User: The target is a DUF433 domain-containing protein from Rhodohalobacter: MAPGNNPIEKRKDVLGGTPVFKSTRVPVSTFFEYLELGHTINDFLNDFPTVSREQAIQVLEKFKDQLLQPQ
The starting antibody Fv is: VH: DVQLQESGPGLVKPSQSLSLTCSVTGYSIRRYYLLNWIRQFPGNKLEWMGYIDHNGNTYYNPSLKNRVSITRDTSKNQFFLKLNSVTAEDTARYYCTRKSDYRTYWGQGTLVTVSA VL: DIVMTQSQKFMSTSVGDRVSITCKASQNIDSFLAWYQQKPGQSPKLLIYSASRRATGVPDRFTGSGSGTDFTLTINNMKSEDLADYFCQQDYIDTFTFGAGTKLELK

This is the structural model for those sequences.
């Protein structure tokens, strides 16, 4: 995957620097809150359609890879 | 359906504080979208005043020079505007809104006149 | 602050025309631009978000284009119900700012 495909960005003047999905104002934390409450990825994307399915999956893959990293 | 309704005094004297309430139905204000106050001056110019987010964090328009505060009461599903030290230049129609990236709901707006 | 400039305060048009309303940002805002329509006695209504995406229920004759600093709202086949004020707004940074508005009028 190209290094420029990071699905997450922080901008200091957006929600106090809260991590958001790139090219949106949607907090990454909101995605995890949806999953923690038992909602599906599709439920999240319906409520936040500026986030693409690819971005949501990339966030999950990023954390999975971090957990598996100490190979 | 999401509905927002502004309420508060329509007339405020200079140097006093303007206080407005936004009552929200069809949406819990504990949820994820931004709750804003926006005002429209005579002549139709729009000015964003600030928001409160779902965690209770606030951000305000710097042009209001710390005169503005936004608070909420999640048990009443309401959020509030306080604007201190008003002058005639604060005469406007005040709207509350719920904003996401893709959809914004507006109240009807309430006219506030600042006059002696 | 990001200044949003709508250089035309008034535009004269006729039913059936193609109308283009412009908005210029004082700095790059990527595609973080919305267009609002406001009819007399009504609250503003979102037409376009993310520069080019139509909000729910907005007719196909409304299209948004542009990115960076230069943005355009186009109304194809102008109808009498489209006579209104039109505002652009940036949400790139947390001091959201609006253009001064463009009023569409009949010739």
């Amino acid at each position: 995957m190209a290094p420029g495909n990071n699905p997450i960005e922080k901008r200091k003047d957006v929600l106090g620097g809260t991590p958001v999905f790139k090219s949106t104002r949607v907090p990454v934390s909101t995605f995890f809150e949806y999953l923690e409450l038992g909602h599906t990825i599709n439920d999240f994307l319906n409520d936040f359609p500026t986030v693409s399915r690819e971005q949501a999956i990339q966030v999950l893959e990023k954390f999975k890879d971090q957990l598996l990293q100490p190979q | 359906d999401v509905q927002l309704q502004e309420s508060g005094p329509g007339l405020v004297k200079p140097s006093q504080s303007l206080s407005l309430t936004c009552s929200v139905t069809g949406y819990s204000i504990r949820r994820y979208y931004l709750l804003n106050w926006i005002r429209q001056f005579p002549g139709n110019k729009l000015e964003w005043m600030g928001y409160i987010d779902h965690n209770g964090n606030t951000y305000y328009n710097p042009s209001l020079k710390n005169r503005v505060s936004i608070t909420r009461d999640t048990s009443k599903n309401q959020f509030f505007l306080k604007l201190n030290s008003v002058t005639a230049e604060d005469t406007a129609r005040y709207y509350c809104t719920r904003k996401s990236d893709y959809r914004t709901y507006w109240g009807q707006g309430t006219l506030v006149t600042v006059s002696a | 602050d990001i200044v949003m400039t709508q250089s035309q305060k008034f535009m004269s048009t006729s039913v059936g025309d193609r109308v283009s309303i412009t908005c210029k940002a004082s700095q790059n805002i990527d595609s973080f631009l919305a267009w609002y329509q406001q009819k007399p006695g009504q609250s503003p209504k979102l037409l376009i978000y993310s520069a080019s995406r139509r909000a729910t229920g907005v007719p196909d004759r409304f299209t948004g284009s542009g990115s960076g600093t230069d943005f355009t709202l186009t109304i194809n086949n102008m109808k009498s119900e489209d006579l209104a004020d039109y505002f652009c707004q940036q949400d790139y940074i947390d001091t959201f700012t609006f253009g001064a508005g463009t009023k569409l009028e009949l010739k």
Where is the site?

Model: It spans target loops around Glu9 to Gly16, Ser23 to Pro27 and Phe48 to Val51, plus helical Thr30, Tyr34, Asn46 and Asp47. HC and LC mark the antibody's heavy and light chains, each numbered sequentially; unmarked residues are the target's. All structures and outcomes here are computed, not measured. Each trial modifies the parent, the best design so far.

User: If we make LC D94E, do we lose affinity?

Model: Yes, predicted affinity falls sharply. LC Asp94, in CDR-L3, hydrogen-bonds to the Asp13 and Leu15 backbones and forms a salt bridge with Arg25. Glutamate keeps these and adds a bond to the Val14 backbone, but stops packing against Asp13. The longer side chain may fit poorly, though the contacts hardly explain so large a drop.

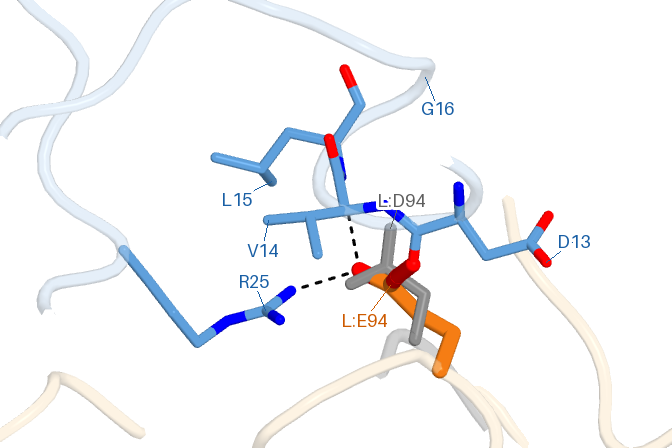
LC D94E near Asp13, Leu15 and Arg25, with old side chains gray, new ones orange and target residues blue. Throughout, dashed lines are the polar contacts of just the one model drawn; the text goes by what most predictions agree on, which may be fewer bonds.

User: Summarise the binding consequence of HC Y32F, HC H54D and LC I93V.

Model: Predicted binding is enhanced, making this the parent. In CDR-H1, HC Phe32 keeps Thr30 and Phe48 but trades Glu33 and Tyr34 for the nonpolar Leu15 and Pro27. HC Asp54 loses histidine's marginal contacts, while LC Val93 still rests against Asp13. No single swap can take the credit.

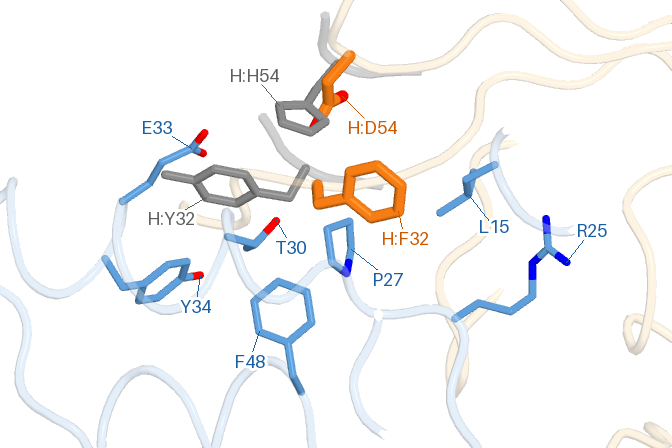
HC Y32F and H54D, with Leu15, Pro27, Thr30 and Phe48.

User: Does the LC F32N variant lose affinity?

Model: Yes, it is predicted to lose a great deal. LC Phe32, in CDR-L1, lies against Ser23, Thr24 and Arg25, whereas asparagine only grazes Ser23. This loop probably needs the broad surface a ring provides.

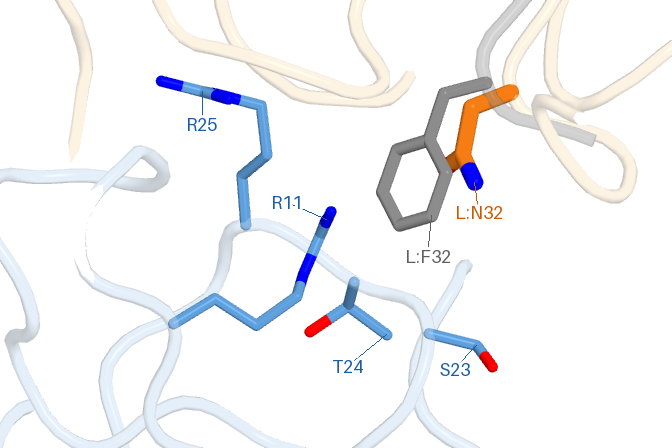
LC F32N beside Ser23, Thr24 and Arg25.

User: Is binding lower or higher after LC D30R?

Model: Higher, by prediction, and the swap is carried forward. LC Asp30 makes no lasting contact, but arginine reaches from CDR-L1 to form a salt bridge with Glu9. That pairing apparently outweighs any repulsion from nearby Arg11.

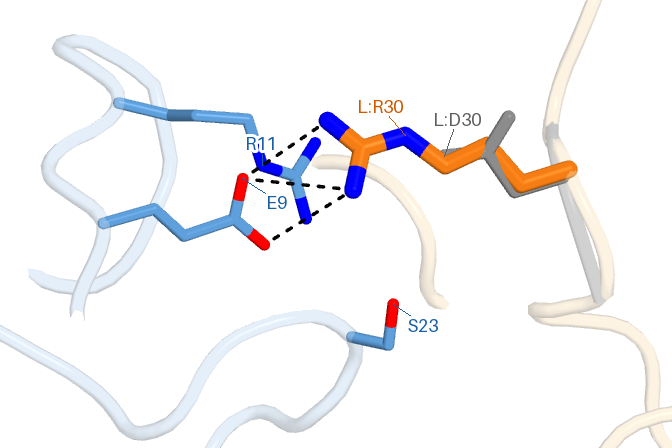
LC D30R with Glu9 and Arg11.

User: How should HC R31V with LC D94V and F96D rank against the parent?

Model: Far below it in predicted binding. In the parent, HC Arg31 leans on Tyr34 and Leu37, while LC Asp94 and LC Phe96 both engage Arg25. Valine cannot replace the aspartate's salt bridge, but the variant has no reliable pose, so the cause is uncertain.

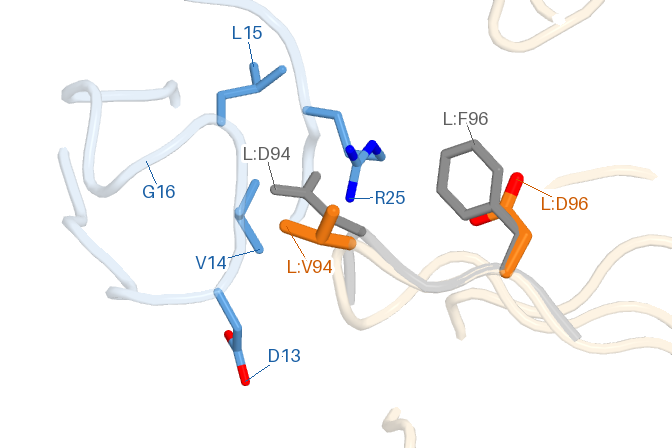
LC D94V and F96D laid onto the parent's pose, near Asp13 and Arg25.

User: If we make HC I29F with LC Y92K and V93A, do we lose affinity?

Model: Yes, predicted affinity falls. HC Phe29 picks up His39, and LC Ala93 still meets Asp13. LC Lys92 keeps the backbone hydrogen bond to Arg11 but loses tyrosine's packing there. Replacing a ring with a positive charge beside arginine plausibly hurts, though that swap is not isolated.

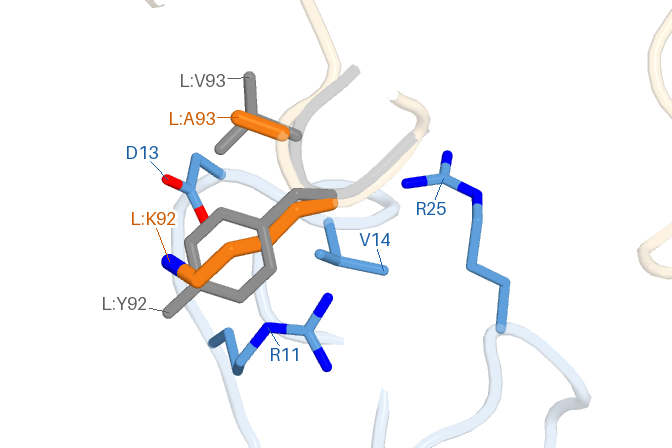
LC Y92K and V93A beside Arg11 and Asp13.

User: Summarise what LC R53M, D91Y and D94E do to binding.

Model: Predicted binding is greatly reduced. In CDR-L2, LC Met53 loses arginine's hydrogen bond to the Pro49 backbone. LC Tyr91 keeps its backbone bond to Arg25 but not the packing, and LC Glu94 again stops packing on Asp13. LC D94E is costly alone, so it could explain much of this.

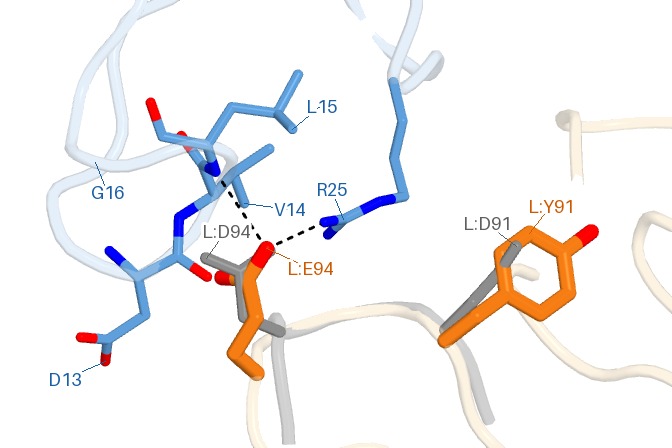
LC D94E and D91Y with Asp13, Leu15 and Arg25.

User: Does the HC Y102G variant lose affinity?

Model: No, it gains predicted affinity and becomes the parent. Glycine gives up the tyrosine's contacts with Asp47 and Pro49. Its CDR-H3 neighbour, HC Asp101, leaves Arg25 and settles against Val26, Phe48 and Pro49. Removing the ring may let the loop sit more snugly.

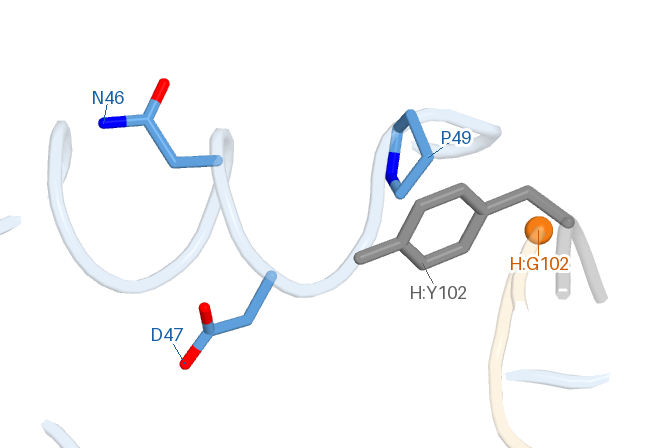
HC Y102G near Asp47 and Pro49.

User: Is binding lower or higher after HC F32Y?

Model: Neither; predicted binding is essentially the same, so the parent stays. Tyrosine keeps Pro27, Thr30 and Phe48, loses Leu15, and gains packing and a hydrogen bond to the Arg25 backbone. Either ring seems to suit this patch.

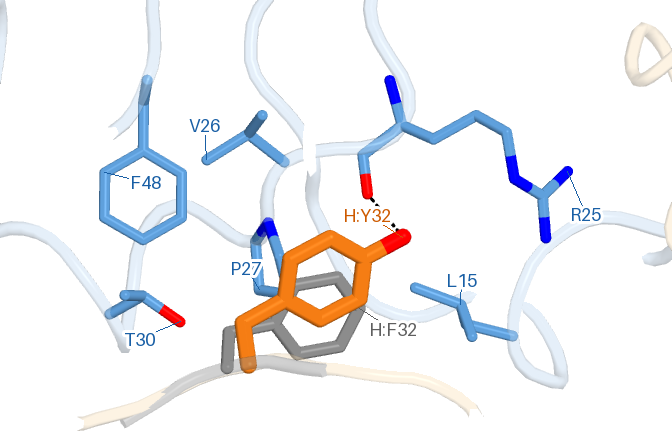
HC F32Y among Leu15, Arg25, Pro27, Thr30 and Phe48.

User: Where does HC R30S and L35W with LC V93T rank?

Model: Level with the parent in the predictions, so it is not adopted. HC Arg30 only brushes Tyr34, and neither new HC residue holds a target contact. LC Thr93, similar in shape to valine, still meets Asp13. HC Phe32 shifts toward Glu33 and Tyr34, with no evident net cost.

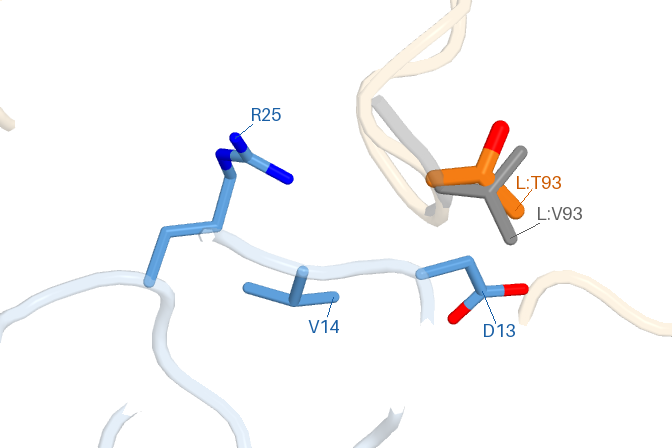
LC V93T beside Asp13 and Val14.

User: If we make LC F32E, Y92H and D94V, do we lose affinity?

Model: Yes, predicted affinity drops steeply, and no dependable pose emerges. The swaps remove the phenylalanine covering Ser23 to Arg25, the tyrosine against Arg11 and the aspartate paired with Arg25. Their individual costs cannot be separated.

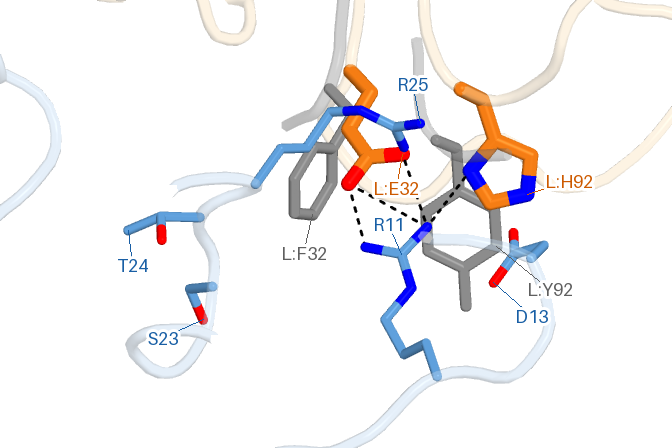
LC F32E and Y92H with Arg11, Ser23, Thr24 and Arg25.

User: Summarise the effect of HC F32G with LC D91M and Y92F.

Model: Binding is predicted to be much weaker. Glycine removes the ring against Leu15, Pro27, Thr30 and Phe48, methionine removes an acid beside Arg25, and LC Phe92 keeps a ring but lacks the hydroxyl. The first two seem likelier causes, but the pose is too uncertain to tell.

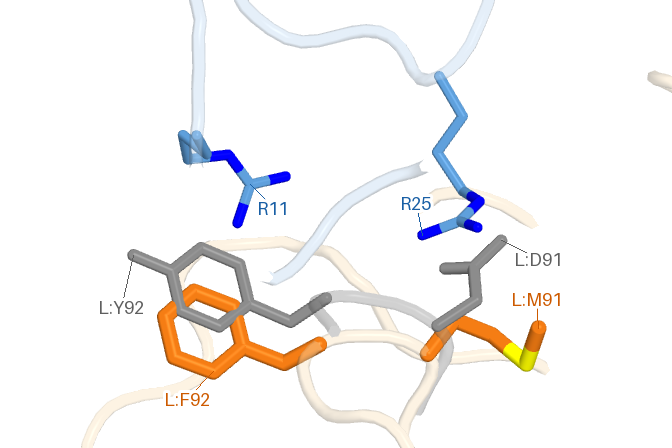
LC Y92F and D91M laid onto the parent's pose, beside Arg11 and Arg25.

User: Does HC L34S with LC D91K and D94A lose affinity?

Model: Yes, the predicted loss is large, and the model cannot place the variant reliably. HC Leu34 only skims Leu15 and Arg25 in the parent. The LC swaps remove two acids around Arg25 and add a positive charge, which probably repels it.

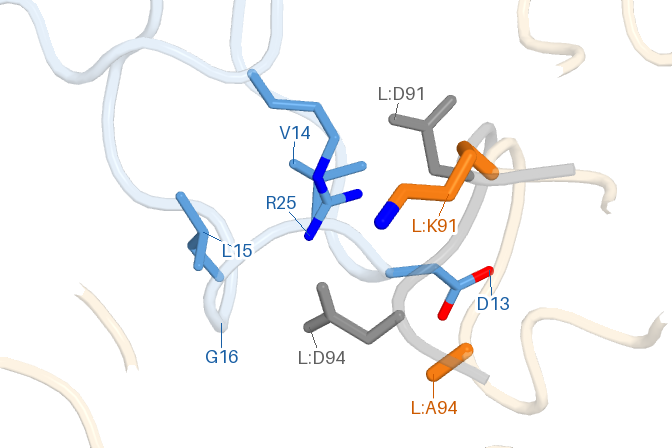
LC D94A and D91K laid onto the parent's pose, near Asp13, Leu15 and Arg25.

User: Is binding lower or higher after LC D91Y alone?

Model: Lower, by prediction. Tyrosine keeps both the backbone hydrogen bond and the packing with Arg25, so the contacts do not explain it. Aspartate's negative charge or smaller size may suit the space beside that arginine better.

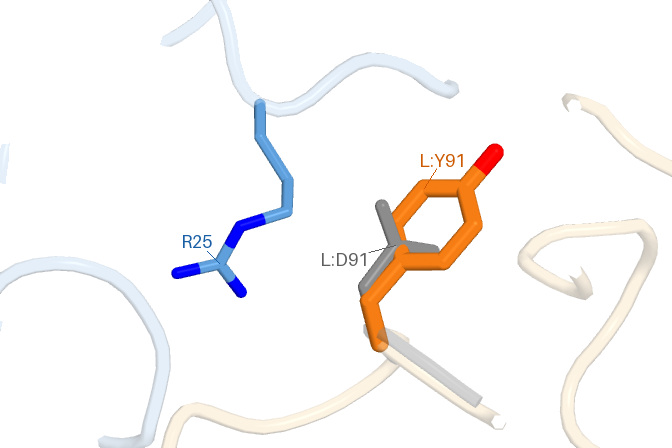
LC D91Y beside Arg25.

User: How does HC F32Y with LC R30N and Y49L rank?

Model: Below the parent in predicted binding. HC Tyr32 keeps phenylalanine's contacts, and that swap is neutral alone, which points toward the LC changes. LC Asn30 loses the Glu9 salt bridge. In the framework, LC Tyr49 packs against Pro49 and Thr50, whereas leucine scarcely reaches Thr50.

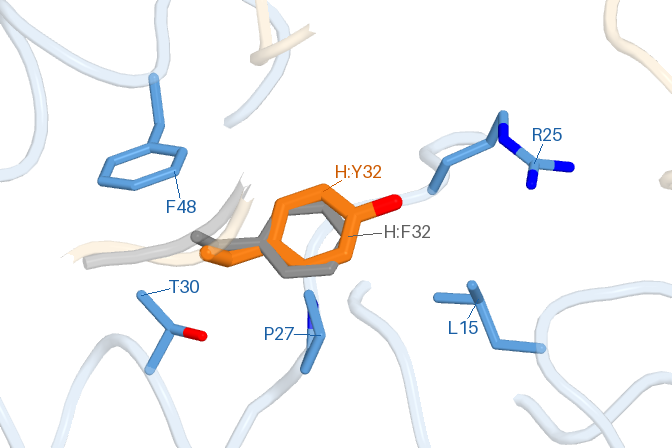
HC F32Y with Leu15, Pro27, Thr30 and Phe48.

User: If we make LC F96K, do we lose affinity?

Model: Yes, predicted affinity falls. LC Phe96 rests against Arg25, while lysine makes no lasting contact, and HC Phe32 slides off Leu15, Pro27 and Phe48. An aromatic ring likely suits arginine better than another positive charge does.

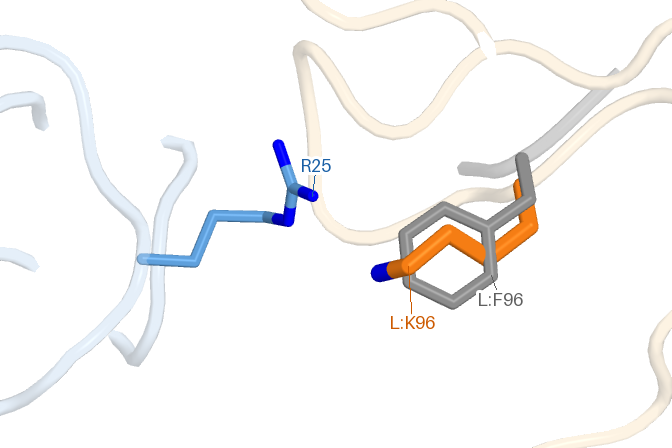
LC F96K beside Arg25.

User: Which design is best overall?

Model: The one carrying HC Y32F, H54D and Y102G with LC D30R and I93V. It has a confidently modelled interface and is predicted to bind far better than the start.
Its sequence is: VH: DVQLQESGPGLVKPSQSLSLTCSVTGYSIRRFYLLNWIRQFPGNKLEWMGYIDDNGNTYYNPSLKNRVSITRDTSKNQFFLKLNSVTAEDTARYYCTRKSDGRTYWGQGTLVTVSA VL: DIVMTQSQKFMSTSVGDRVSITCKASQNIRSFLAWYQQKPGQSPKLLIYSASRRATGVPDRFTGSGSGTDFTLTINNMKSEDLADYFCQQDYVDTFTFGAGTKLELK

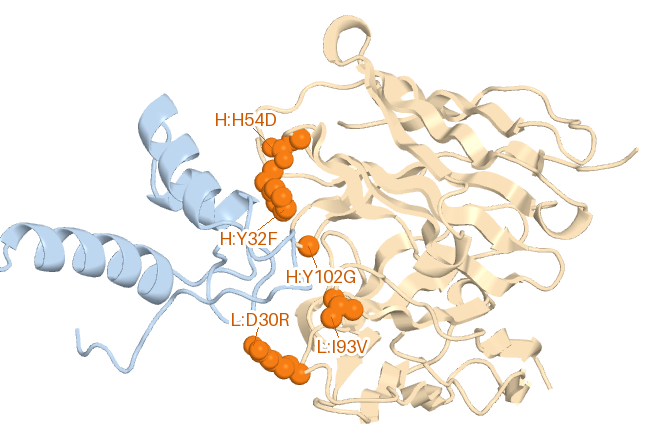
The final complex, target pale blue and binder pale orange, with side chains that differ from the start as orange spheres.

User: What does this target want from a binder?

Model: The predictions favor surrounding Arg25 with aspartates at LC 91 and 94 and phenylalanines at LC 32 and 96. LC Asp94 also holds the Asp13 to Leu15 loop, where even glutamate substitutes poorly. They favor arginine at LC 30 for Glu9, phenylalanine or tyrosine at HC 32 for the patch around Pro27 and Phe48, and glycine at HC 102, beside HC Asp101, which bonds to Thr50.

LC Tyr92 against Arg11, and LC Tyr49 and LC Arg53 near Pro49, look worth keeping, though they change only in combinations. LC 93 appears more tolerant. The predictions argue against lysines facing Arg25 or Arg11, and against stripping the acids and rings that surround Arg25.